# Reading a minibinder's interface with YgiN

The surface covered by this minibinder centres on an exposed loop of YgiN, a quinol monooxygenase from Paraburkholderia. The loop is rich in glycine and proline, with charged side chains on the helices and strand around it. All structures and binding effects described here are computed estimates that only experiments could confirm.

Target sequence: MKFTVLAAASFAAVALFSNAASAAQSETLAADPVYAVVHVDIEPPKVPDALPALRAFEAQAKQDPAVASIDILQQTGAENHFTLVEVLKSKAAYDAFVSRPYVRTLRETLQPILGGPFDERLHHVMP

Starting binder: MSLLERGDEILAWVERALRERRERRGGGGDDDDDDARALAAAEEVVARAAARASEEESRSSEEEDRARDVFNRAHDEVADLWASLFPDDYRRRR

Predicted structure:
């Protein structure tokens, strides 16, 4: 994570703000969120079977300290397509998250009803 | 998920999809040969990705990102393979 611009933006002309800003920048520089965007293609007749697993996963992810937020989106007009927008607090948090038993449980539960393999792509917020 | 797990998931999906296609058509000799070729081609795609990702594996974040991209491309390559081999199958587009 690179926040070097933040330190440079704190000039001497506002020394009191610079000291407080430096402390706040230090806290901010400890995090660089990772957006894991996962497309989940469920075979259309199996969508009812997938919903309990997705809901259970969502509930556990909302309690997971590695997860800043999660949204499970169901595509309008194609209800068997879901997009999981998973925001992890950092790359280290992402690495911990993917090792969670409940994350593995979701993937194992959905595997027999997938219409295609999971498609997970990682992102950072555009500067 | 680990990159090896990604490869396993891709192949598990292919194997199940082929099994379901076979059940729908009732089985048969020529179709079983097509299934064997499809599985072998997908296995080769994943094996190439694993070998290439192993060459990229390191402690730097840039090398890890490139290894991850290798498997993103393997996912797309398997999807394209499936569409090429089974143009009447809507699994990828449902």
């Amino acid at each position: 994570m690179k926040f070097t611009v933040l330190a440079a933006a704190s000039f001497a002309a506002v020394a009191l703000f610079s000291n407080a800003a430096s402390a706040a920048q230090s806290e901010t520089l400890a995090a660089d969120p990772v957006y894991a965007v996962v497309h989940v293609d469920i075979e259309p007749p199996k969508v009812p079977d997938a919903l309990p697993a997705l809901r259970a996963f969502e509930a556990q992810a909302k309690q997971d300290p590695a997860v800043a937020s999660i949204d499970i989106l169901q595509q309008t007009g194609a209800e068997n397509h879901f997009t999981l927008v998973e925001v992890l607090k950092s790359k280290a948090a992402y690495d911990a998250f993917v090792s969670r038993p409940y994350v593995r449980t979701l993937r194992e539960t959905l595997q027999p009803i997938l219409g295609g393999p999971f498609d997970e792509r990682l992102h950072h917020v555009m500067p | 998920m680990s990159l090896l797990e990604r490869g396993d998931e891709i192949l598990a999906w292919v194997e199940r999809a082929l099994r379901e296609r076979r059940e729908r058509r009732g089985g048969g000799g020529d179709d079983d040969d097509d299934d064997a070729r499809a599985l072998a081609a997908a296995e080769e795609v994943v094996a190439r990705a694993a070998a290439r990702a192993s060459e990229e594996e390191s402690r730097s974040s840039e090398e890890e990102d490139r290894a991850r991209d290798v498997f993103n491309r393997a996912h797309d390559e398997v999807a394209d393979l499936w569409a090429s081999l089974f143009p009447d199958d809507y699994r990828r587009r449902r």

In the starting design, binder W13 and H75 lay against the target's L114 to D119 stretch, flanked by salt bridges. Each variant was built from, and compared with, the current lead, meaning the best design up to that point.

## 1. E20K+R68L+R91K

E20K+R68L+R91K was inferior to the starting design by the score. Binder K20 turned a like-charge approach to target E43 into a salt bridge. However, binder R16 and position 91 both lost their bridges to E43, L68 only grazed target L122, and the pose shifted. Those losses may have outweighed the new pairing.

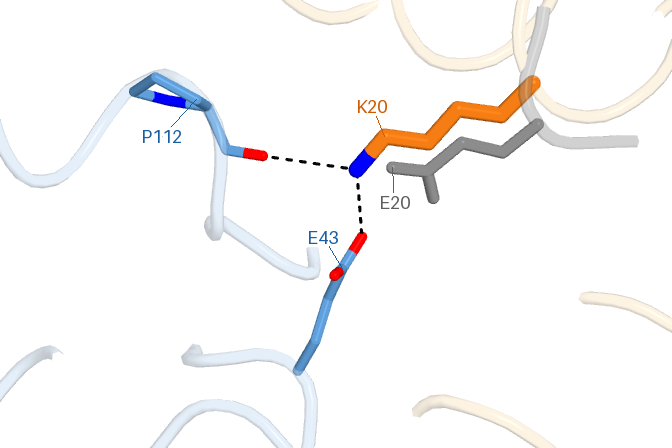
E20K is shown near target E43 and P112, with the old side chain gray, the new one orange and target residues blue. Each close-up shows one of several predicted models, with close polar atoms joined by dashes; some don't hold up in repeat predictions, and the text doesn't count them.

## 2. M1I

M1I, at the binder's N-terminus, scored as superior and became the current lead. Isoleucine kept methionine's packing against target R107 and the backbone hydrogen bond to target Y94, and added another to target E120. The branched, less flexible side chain may have settled the terminus.

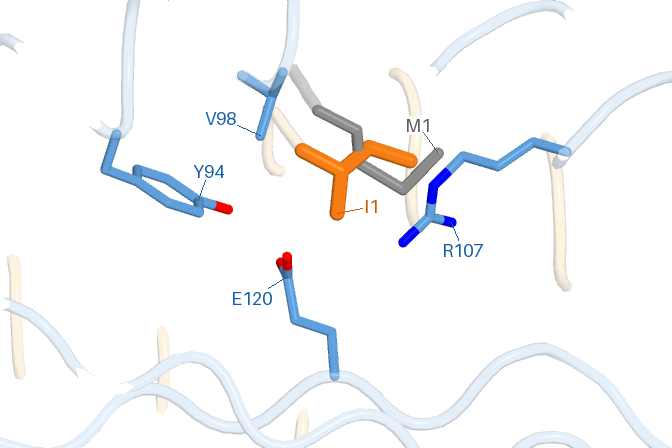
M1I is shown with target Y94, V98, R107 and E120.

## 3. R68I

R68I, in binder helix 3, gave a far inferior score. Arginine had rested against target L122, despite the like charge of target K91 nearby, whereas isoleucine hardly reached it. This lone substitution suggested that arginine's reach mattered more than relieving the repulsion.

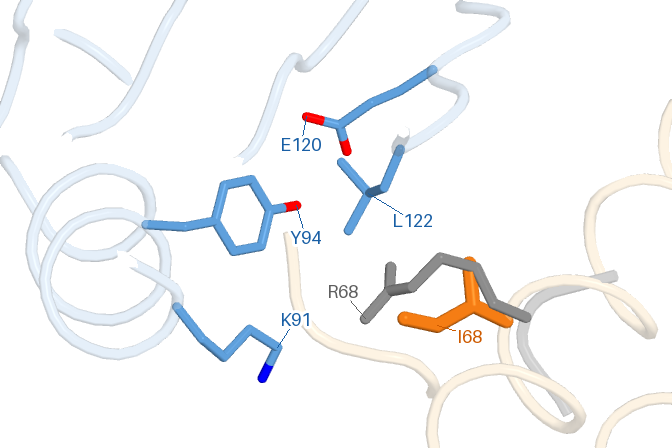
R68I appears beside target K91, Y94, E120 and L122.

## 4. R6D+R92N

With R6D+R92N, the score was far inferior, and no reliable binding pose emerged. In the current lead, binder R6 formed a salt bridge with target D119, while binder R92 shared a backbone hydrogen bond with target G115. Aspartate facing the target's acidic D119 and E120 was a plausible cause, though neither substitution was tested alone.

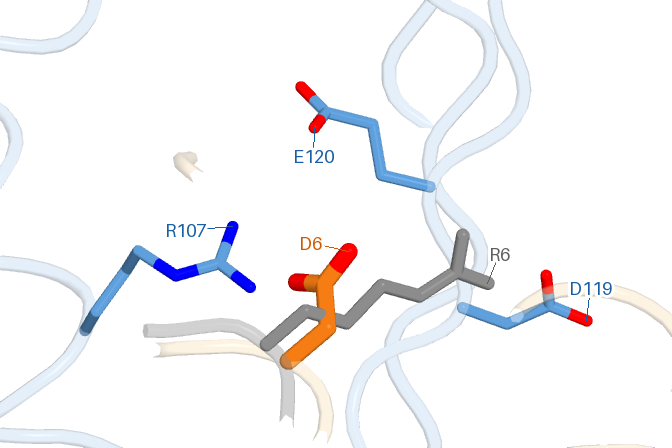
R6D is drawn with target R107, D119 and E120.

## 5. D8E+E20Q+E57M

D8E+E20Q+E57M also proved far inferior by the score. Binder positions 8 and 57 had no lasting target contact before or after. Binder Q20 removed the like charge near target E43 but only brushed it, and binder R92 lost its backbone bond to target G115. These modest changes did not explain so large a drop.

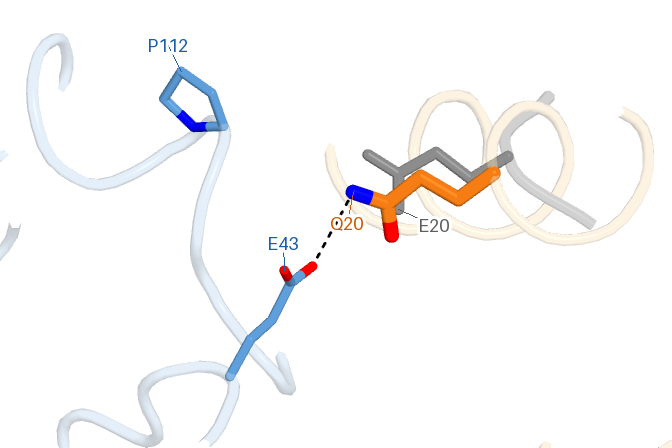
E20Q is shown near target E43 and P112.

## 6. R16T+D80A+D88E

The score rated R16T+D80A+D88E superior, making it the current lead. In binder helix 1, threonine gave up arginine's bridge to target E43 and several bonds to the target backbone, but hydrogen-bonded to target Q111 and still touched P112. Binder A12 now packed against Q111, and binder R93 took up E43.

A smaller residue may have let the helix sit closer. Binder positions 80 and 88 stayed off the interface, but their share of the gain could not be separated.

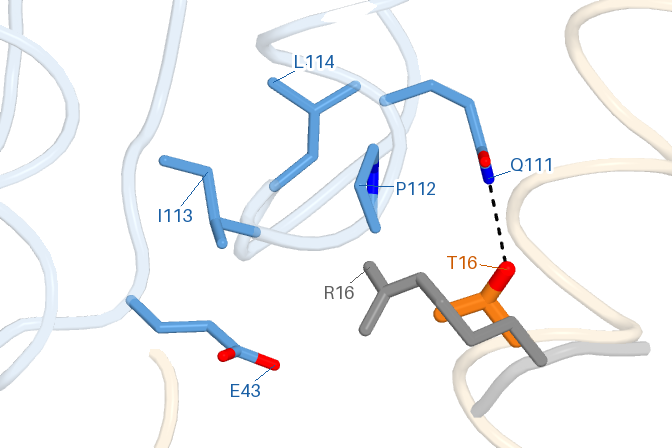
R16T is shown with target E43, Q111, P112, I113 and L114.

## 7. R68A+H75Y

R68A+H75Y came out far inferior by the score. Binder A68 lost contact with target L122. Binder Y75 packed along target P117, F118 and D119, but lacked histidine's hydrogen bond to the P117 backbone. The larger ring probably could not place a donor there, although losing R68 might alone have accounted for the result.

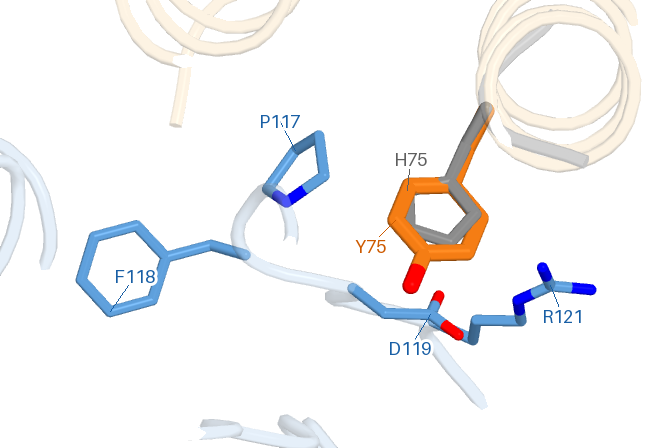
H75Y appears against target P117, F118, D119 and R121.

## 8. T16R+E20K+R68V

For T16R+E20K+R68V, the score was far inferior to the current lead's. Binder K20 paired with target E43, but V68 made no stable contact. With arginine back at binder position 16, neighbouring A12 lost its hold on target Q111, consistent with a smaller residue fitting better there.

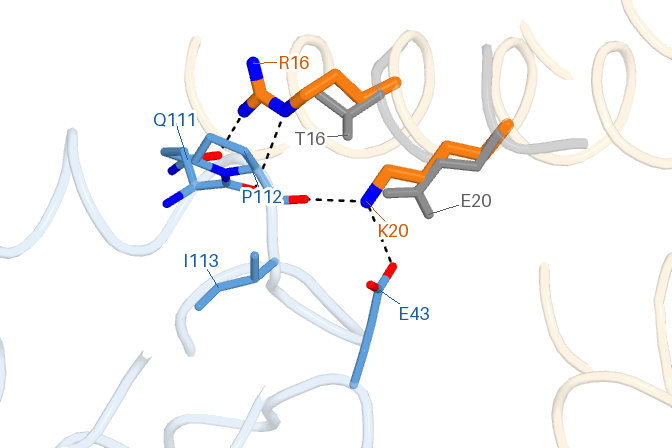
T16R and E20K are drawn with target E43, Q111, P112 and I113.

## 9. W13V+H75R

W13V+H75R was far inferior by the score and yielded no dependable pose. Binder W13 had covered target L114 through P117 and hydrogen-bonded to the L114 backbone, while binder H75 bonded to the P117 backbone. Glycines leave a loop's backbone exposed, which suits a flat ring carrying a donor. Valine offers neither feature, though both substitutions may have contributed.

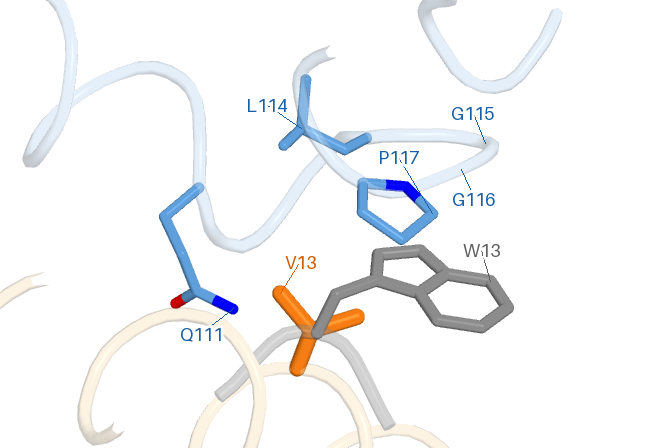
W13V, laid onto the earlier design's pose, is shown with target Q111, L114, G115, G116 and P117.

## 10. E20K+E64L+H75N

A far inferior score followed E20K+E64L+H75N, again without a credible pose. Leucine could not supply the salt bridge from binder E64 to target K91. Asparagine at binder position 75 can donate a hydrogen bond, but lacks the ring that lay against target P117. Either loss could have mattered, and K20's role was unresolved.

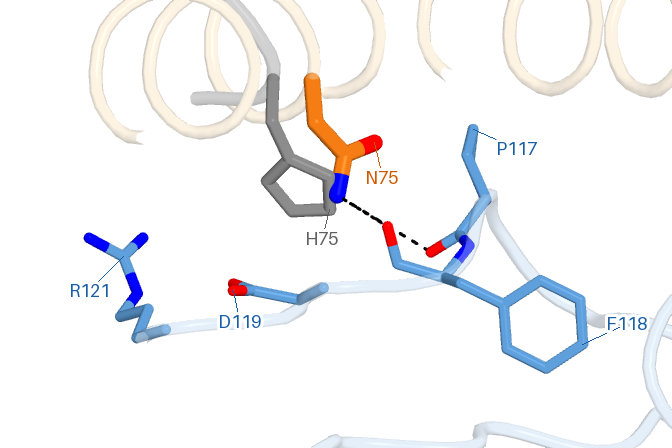
H75N is shown near target P117, F118, D119 and R121.

## 11. E20K+R68F

By the score, E20K+R68F was inferior. Binder K20 bridged to target E43 and F68 preserved packing on target L122, but binder A12 and T16 lost their packing on target Q111 and P112. Phenylalanine's reach may have made the drop milder than with isoleucine, while lysine may have disturbed helix 1.

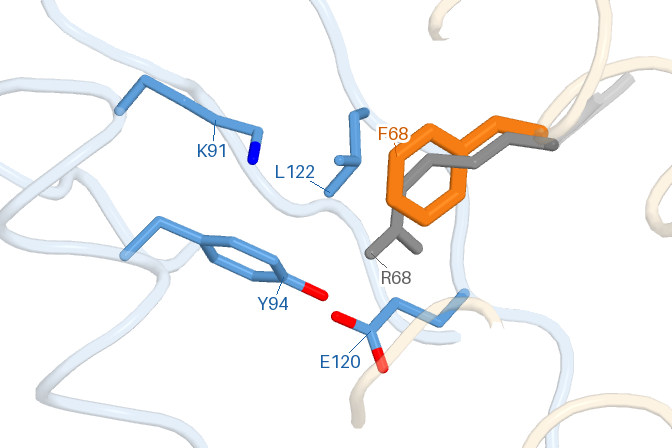
R68F is drawn beside target K91, Y94, E120 and L122.

## 12. E64Y+R93L

E64Y+R93L scored as far inferior, and its placement on the target was uncertain. Binder E64 had paired with target K91, and binder R93 had paired with target E43 while resting on G115. Neutral replacements cannot form these salt bridges, so the binder may have lost its hold on both flanks.

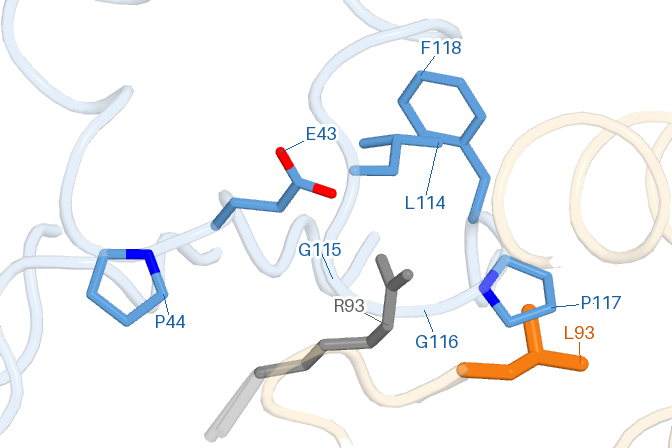
R93L, laid onto the earlier design's pose, appears with target E43, P44 and L114 through F118.

## 13. E5Q+E20R+E64Y

The score placed E5Q+E20R+E64Y as far inferior. Binder R20 gained a salt bridge to target E43, but Q5 lost the one to target R104, and Y64 merely packed against target K91. Binder H75 also lost its bond to the target P117 backbone. One new charge pair apparently could not offset these losses.

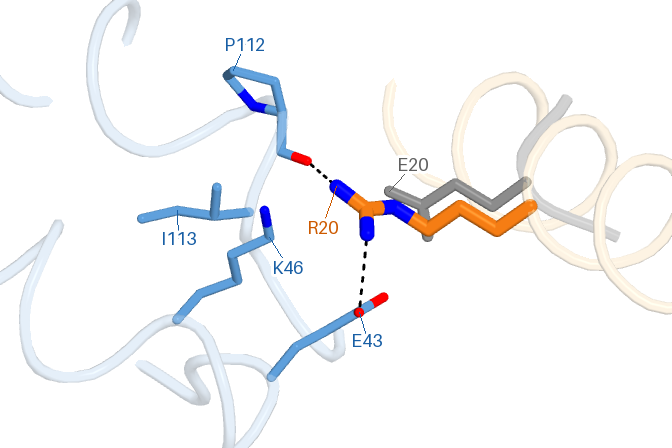
E20R is shown with target E43, K46, P112 and I113.

## 14. N72E

N72E alone made the design far inferior by the score. Both side chains, in binder helix 3, packed against target R121, and glutamate gained no salt bridge. The contacts left the drop unexplained. One possibility was the cost of an unpaired charge near binder D76 and the target's acidic strand residues.

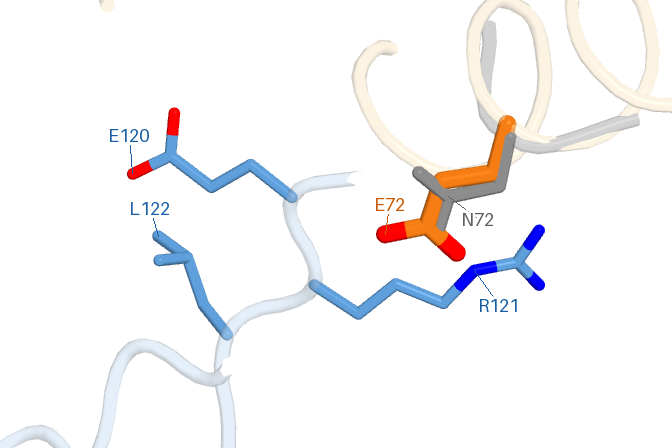
N72E is drawn near target E120, R121 and L122.

## 15. H75D+R94K

H75D+R94K received a far inferior score, with no trustworthy pose. Aspartate at binder position 75 removed the ring and donor that had met target P117, and would bring negative charge toward target D119. It seemed the likelier cause, since binder R94 had bonded to target N80 and H81 through its backbone, which lysine shares.

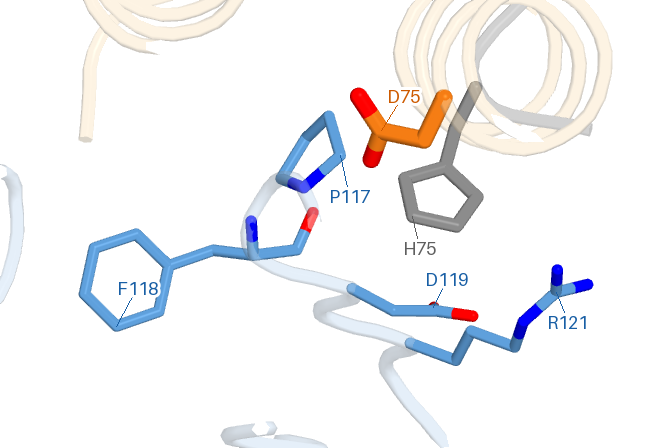
H75D appears with target P117, F118, D119 and R121.

## 16. S61P+R94Q

S61P+R94Q was superior by the score and became the current lead. Binder Q94 kept the backbone hydrogen bonds to target N80 and H81, and position 61 stayed clear of the target. The contacts did not explain the gain. Proline may have stiffened the start of binder helix 3, but neither substitution was isolated.

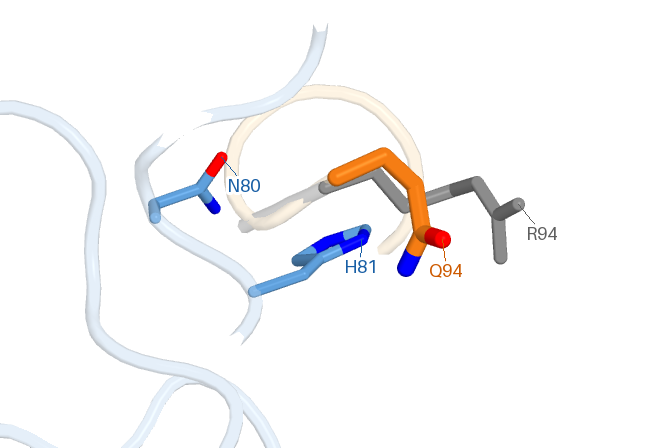
R94Q is shown beside target N80 and H81.

## What the predictions favor

The best design overall carried M1I+R16T+S61P+D80A+D88E+R94Q. It was far superior to the start by the score, with a confidently predicted interface.

Final binder: ISLLERGDEILAWVETALRERRERRGGGGDDDDDDARALAAAEEVVARAAARASEEESRSPEEEDRARDVFNRAHDEVAALWASLFPEDYRRRQ

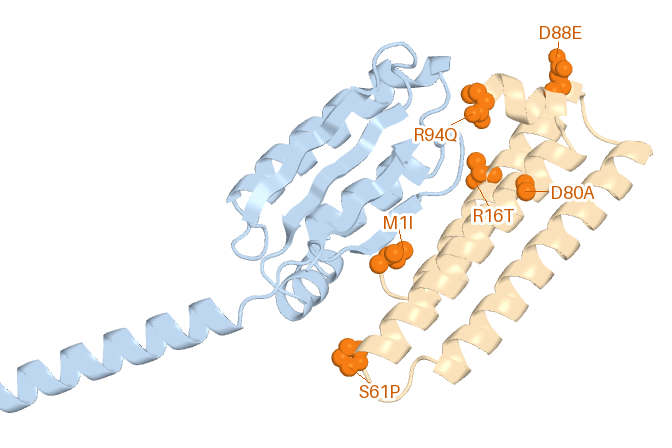
The final complex shows the target in pale blue, the binder in pale orange and side chains that differ from the start as orange spheres.

The predictions favored flat, hydrogen-bonding rings against the target's central loop, supplied by binder W13 and H75, although neither was replaced alone. Around them, they favored complementary charges: binder E5, E9, E64, D76 and R93 paired with target R104, R107, K91, R121 and E43, respectively. They also favored isoleucine at binder position 1, long R68 reaching target L122, neutral N72 against target R121 and, less certainly, small polar T16 beside target Q111.

The changes to avoid were shortening binder position 68, acidifying position 72 and, on evidence from combined substitutions, disturbing the two rings, removing flanking salt bridges or placing acids near target D119. Every variant that relieved the like-charge pairing of binder E20 with target E43 was inferior, though each carried other substitutions. An attractive new contact therefore had to be weighed against what the rest of the interface lost.